# Minibinder variants against a Clostridia RNA-binding protein

The target is an RNA-binding protein from Clostridia.

Target sequence: MDFTEKYTNDKDQRLLLRKINDLIQTSRKQYTVTYSSFLDPAQQALILSVTEFYGLIEMTGGYDDAERRVCRIRTDDFNAEPEPPFVLLTAEATDKTAVLSHRDVLGALMGLGIKREMIGDILPNGHTAQFFCLSGMAEYLLTNLAKIGRYTIHLTHSDTAQLIAQPTRTRTVNVSAMRLDCIAAEGFGLSRTKAADAIRKGLVSLNWVICTDPSQEIKSGDRLSLRGKGKLSVGTLSGTSKKGRLFLDLIIST

Starting binder sequence: SNAELTVAEAEARLRRLKATWAEARAARRRADEEMLPEQRPEVLKTFRQISNIKRELKRAIERREPEADVEQGLSDLREYLELARRQIEEANQ

Nothing here comes from a binding experiment: structures and outcomes alike are predictions.

## 1. R55Q/Y80P

R55Q/Y80P reduces predicted binding relative to the starting design, which remains the running best. The swaps remove a positive charge from binder helix 2 and put a proline in helix 3. Neither design is placed reliably on the target, so contacts cannot explain the loss, though proline may disrupt the helix.

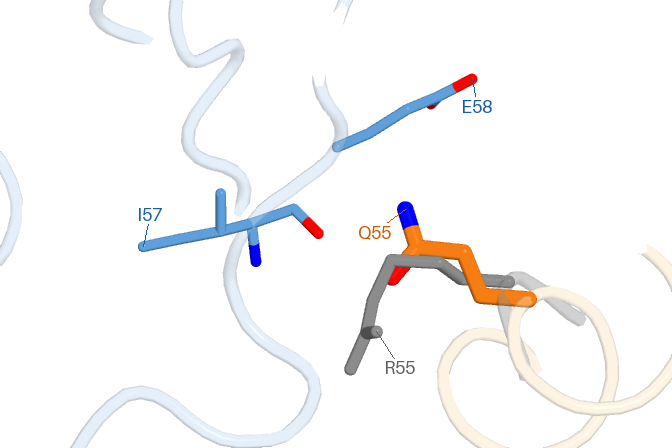
R55Q near target I57 and E58, with the old binder overlaid on the new pose, the old side chain gray, the new one orange and target residues blue. These views use one predicted model apiece and draw its polar contacts as dashes; the description keeps to bonds found in a majority of the models.

## 2. K54R/R59S/R63Y

K54R/R59S/R63Y scores below the starting design and is dropped. All three swaps lie in binder helix 2, where one keeps a positive charge and two remove one. The binding mode is still uncertain, so the loss cannot be traced to any contact.

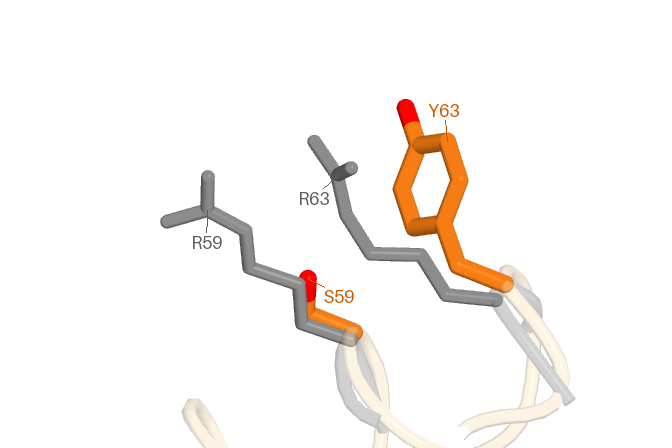
R63Y and R59S, with the old binder overlaid on the new pose and no target residue near enough to draw.

## 3. E4P/E11R/R59S

E4P/E11R/R59S brings a large predicted gain and becomes the running best. The binder now has a defined pose, in which S59 on helix 2 hydrogen-bonds to target D64 and K231. Binder P4, in a loop, and R11, on helix 1, make no lasting contact.

A small hydroxyl may suit this mixed-charge site better than arginine. However, R59S was also in the previous mutant, so its partner swaps evidently matter.

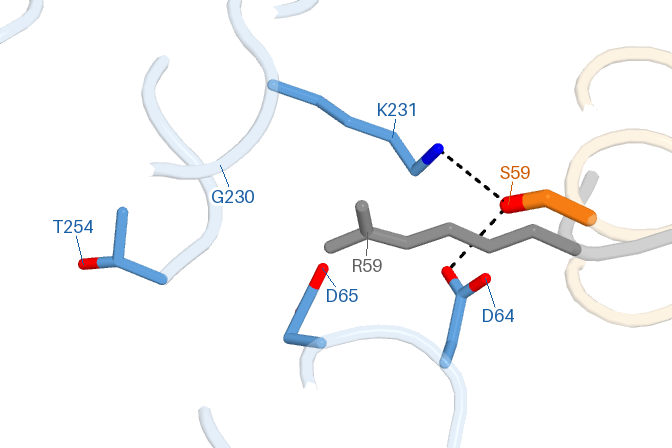
R59S with target D64, D65, G230, K231 and T254.

## 4. D69W/D76V

With D69W/D76V, predicted binding is stronger, and both swaps carry forward. The two aspartates on binder helix 3 only grazed target W208. Now W69 lies against target N207, W208 and R223, while binder V76 and Q72 also meet W208. Covering this aromatic ring with nonpolar side chains probably outweighs the losses, which include a salt bridge from binder E56 to target R223.

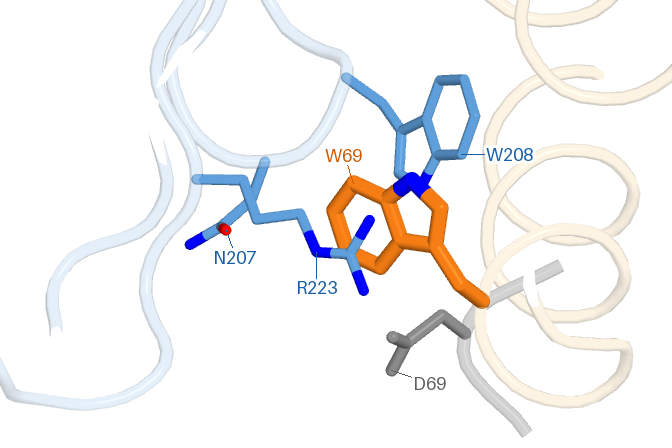
D69W with target N207, W208 and R223.

## 5. I53L/R55I/R63K

I53L/R55I/R63K causes a large predicted loss and is discarded. On binder helix 2, L53 still touches target W208. I55 only brushes target E58 and R227, whereas the arginine rested against R227, and K63 lacks the former salt bridges to target D64 and D65. Binder W21 also loses its hydrogen bond to target E58. No single swap can be assigned the blame.

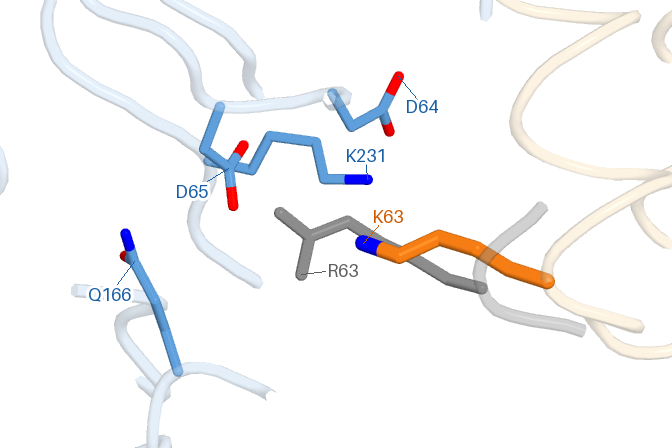
R63K with target D64, D65, Q166 and K231.

## 6. R25Y/A60M

Predicted binding is much weaker for R25Y/A60M, so the running best stands. R25 on binder helix 1 formed a salt bridge with target D77 and a hydrogen bond to the D76 backbone; tyrosine instead leans on target F78. On helix 2, M60 keeps alanine's contact with target W208 and reaches K231, and the pose shifts. Losing a cation beside the acidic loop, or adding bulk near W208, could be responsible.

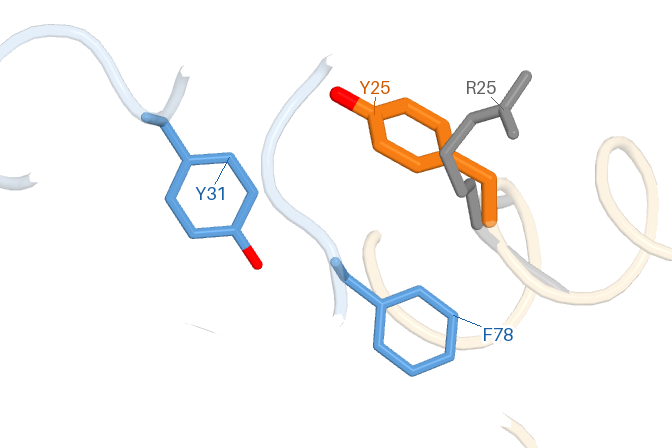
R25Y near target Y31 and F78, with the old binder overlaid on the new pose.

## 7. L44K/Q49F

L44K/Q49F scores far below the running best and is not kept. On binder helix 2, K44 gives up leucine's contact with target T51. F49 sits against target V209 and I210 but cannot make glutamine's hydrogen bond to the I210 backbone, and the binder moves. That backbone may need a polar partner, although the two swaps are not tested separately.

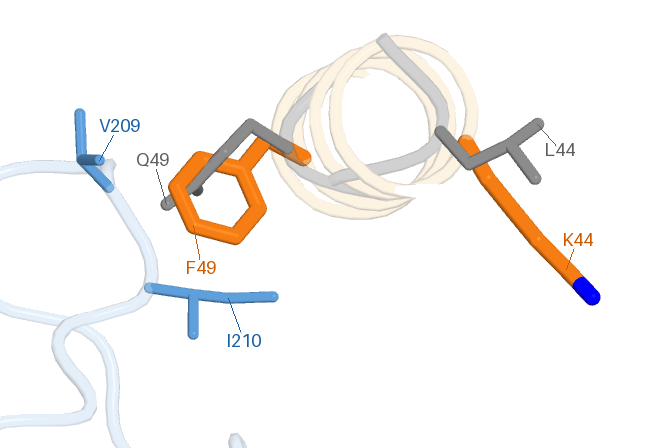
Q49F and L44K with target V209 and I210, the old binder overlaid on the new pose.

## 8. L44H/E56D

L44H/E56D leaves predicted binding about unchanged, and the running best stays. On binder helix 2, H44 loses touch with target T51. The shorter D56 remains against target W208 but no longer hydrogen-bonds to S205 and S225. These lost contacts appear dispensable here, which hints that Q49F was the costlier swap in mutant 7, though lysine and histidine need not behave alike.

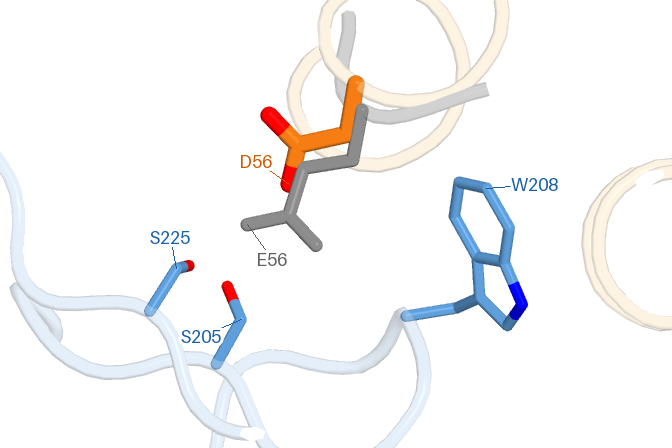
E56D with target S205, W208 and S225.

## 9. D32A/R55T

The predicted effect of D32A/R55T is roughly neutral, and neither swap is retained. On binder helix 1, A32 exchanges a salt bridge to target R28 for contact with target F78. On helix 2, T55 loses contact with target R227, which also removes a close pairing of positive charges. The pose shifts, and binder R11 pairs with target D159. These gains and losses may cancel.

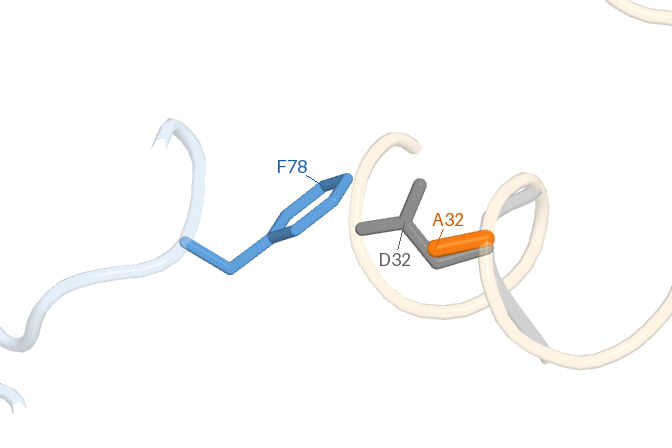
D32A near target F78, with the old binder overlaid on the new pose.

## 10. R28S/L44V/R48Y

R28S/L44V/R48Y gives a predicted loss and is dropped. Binder R28, on helix 1, hydrogen-bonded to the backbone of target E52 and Y54, while serine makes no stable contact. On helix 2, V44 leaves target T51, and Y48 keeps target I210 but loses arginine's hydrogen bonds to Y54 and the K201 backbone. Since mutant 8 tolerates losing T51, the missing arginines are the likelier cause.

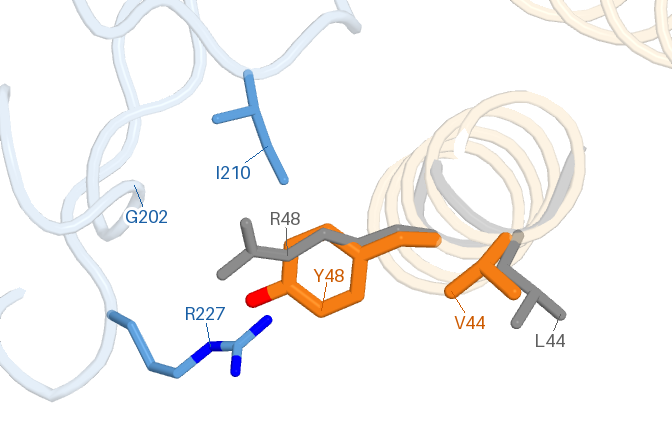
R48Y and L44V with target G202, I210 and R227, the old binder overlaid on the new pose.

## 11. E56R/S59R/W69D

E56R/S59R/W69D sharply reduces predicted binding and is set aside. On binder helix 2, R56 trades hydrogen bonds with target S205 and S225 for one to the N207 backbone. R59 forms a salt bridge to target D64 but loses serine's bond to K231. On helix 3, D69 pairs with target R223 but leaves N207 and W208. Two swaps reverse parts of earlier gains, and the new salt bridges apparently do not compensate.

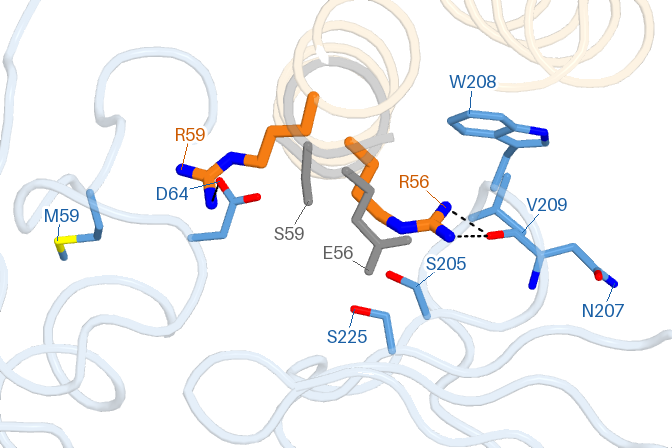
E56R and S59R with target residues including D64, S205, N207, W208 and S225.

## 12. D32M/Q72I

For D32M/Q72I the predicted effect is negative, and the running best holds. M32 on binder helix 1 loses the salt bridge to target R28 and finds no replacement. On helix 3, I72 only skims target W208, where glutamine fitted closely, and the pose shifts. Mutant 9 tolerates losing the same salt bridge, so poorer coverage of W208 is a plausible cause.

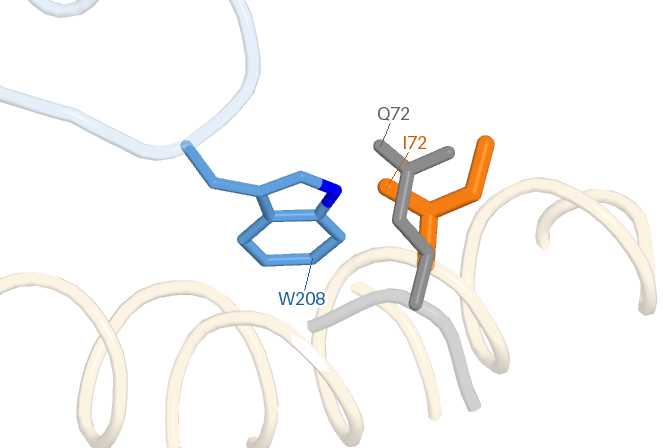
Q72I near target W208, with the old binder overlaid on the new pose.

## 13. R48L/E56V

R48L/E56V weakens predicted binding and is not carried forward. Both positions on binder helix 2 keep their nonpolar contacts, L48 with target Y54 and I210, and V56 with target W208. Their hydrogen bonds to target Y54, K201, S205 and S225 disappear, and the binder shifts. Mutant 8 manages without the serine bonds, so suspicion again falls on removing binder R48.

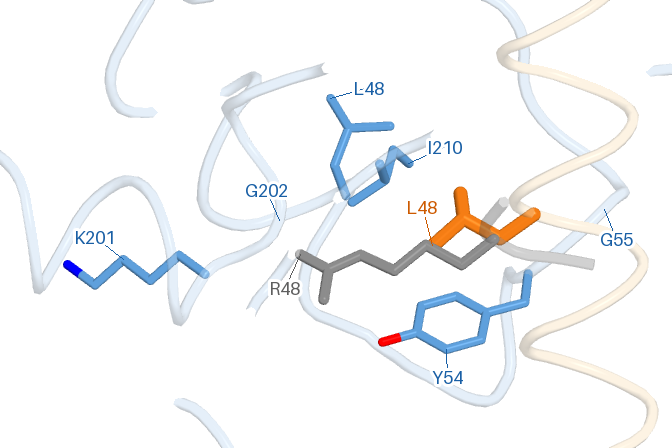
R48L with target residues including Y54, K201 and I210.

## 14. K18R/R63K

K18R/R63K improves predicted binding and becomes the running best. On binder helix 1, R18 rests against target E81, where lysine made a salt bridge. On helix 2, K63 lies against target D64 and keeps that salt bridge, but loses the one to D65.

The gain may arise nearby: binder R25 adds a salt bridge to target D76 and a hydrogen bond to the F78 backbone, while binder R29 exchanges target D76 for the T75 backbone. R63K also appears in mutant 5, so it is unlikely to explain that loss alone.

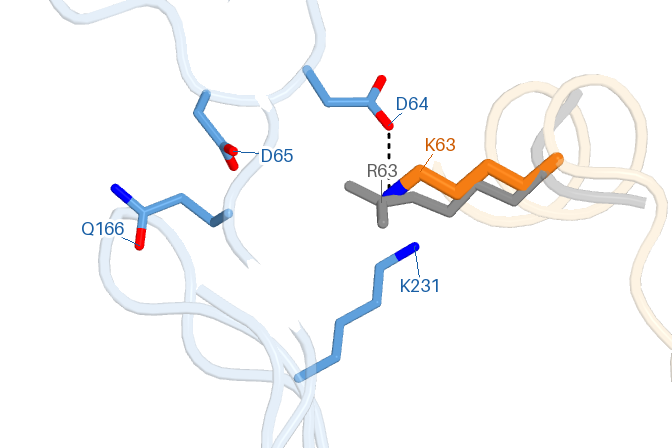
R63K with target D64, D65, Q166 and K231.

## 15. N52H/K54H

N52H/K54H scores below the running best and is discarded. On binder helix 2, H52 preserves the hydrogen bond to target S205 and the contact with I210. H54, shorter than lysine and mostly uncharged, loses the salt bridge to target E58. The pose shifts, and binder W21 leaves E58 too. Abandoning this glutamate is a likely cause, though neither swap is isolated.

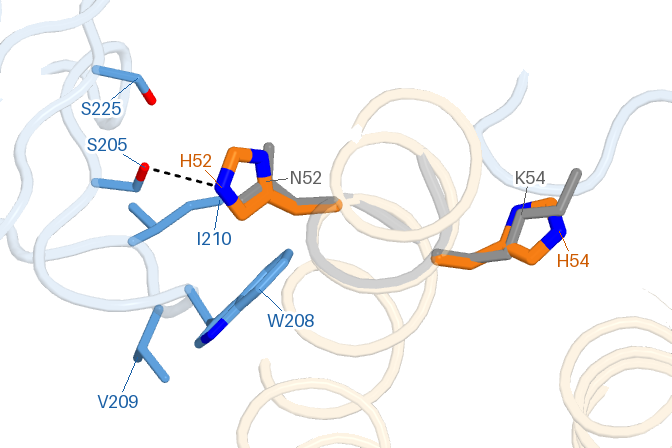
N52H and K54H with target S205, W208, V209, I210 and S225, the old binder overlaid on the new pose.

## The best design and what the target favors

Mutant 14 is the best overall, with much stronger predicted binding than the starting design. It carries E4P/E11R/K18R/R59S/R63K/D69W/D76V.

Final binder sequence: SNAPLTVAEARARLRRLRATWAEARAARRRADEEMLPEQRPEVLKTFRQISNIKRELKSAIEKREPEAWVEQGLSVLREYLELARRQIEEANQ

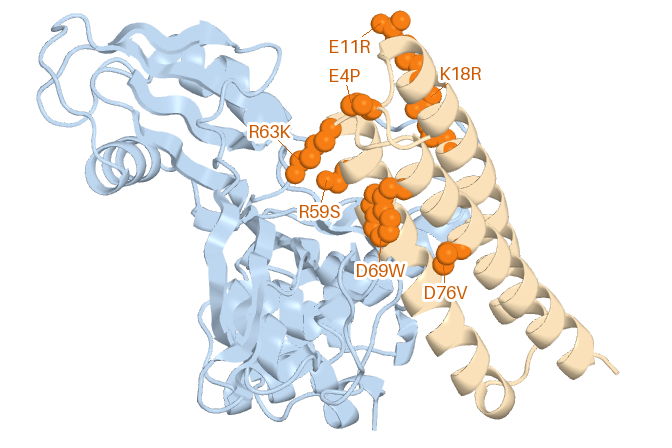
The final complex, with the target pale blue, the binder pale orange and side chains that differ from the start as orange spheres.

The predictions favor a binder that surrounds target W208, here with I53, E56, L57, Q72 and the large aromatic W69. They also favor positive side chains facing the target's acids: binder R25 and R29 at target D76 and D77, binder K54 at target E58, and binder K63 at target D64. Hydrogen bonds complete the interface, with binder R28, R48 and Q49 reaching the target backbone and the small S59 bridging target D64 and K231.

Binder positions 32, 44, 55 and 56 tolerate some substitutions. The predictions argue against aspartate at 69, bulk at 60, proline within helix 3, and replacing backbone-binding side chains with aromatic or nonpolar ones. Because every mutant combines swaps, each single-position preference remains an inference.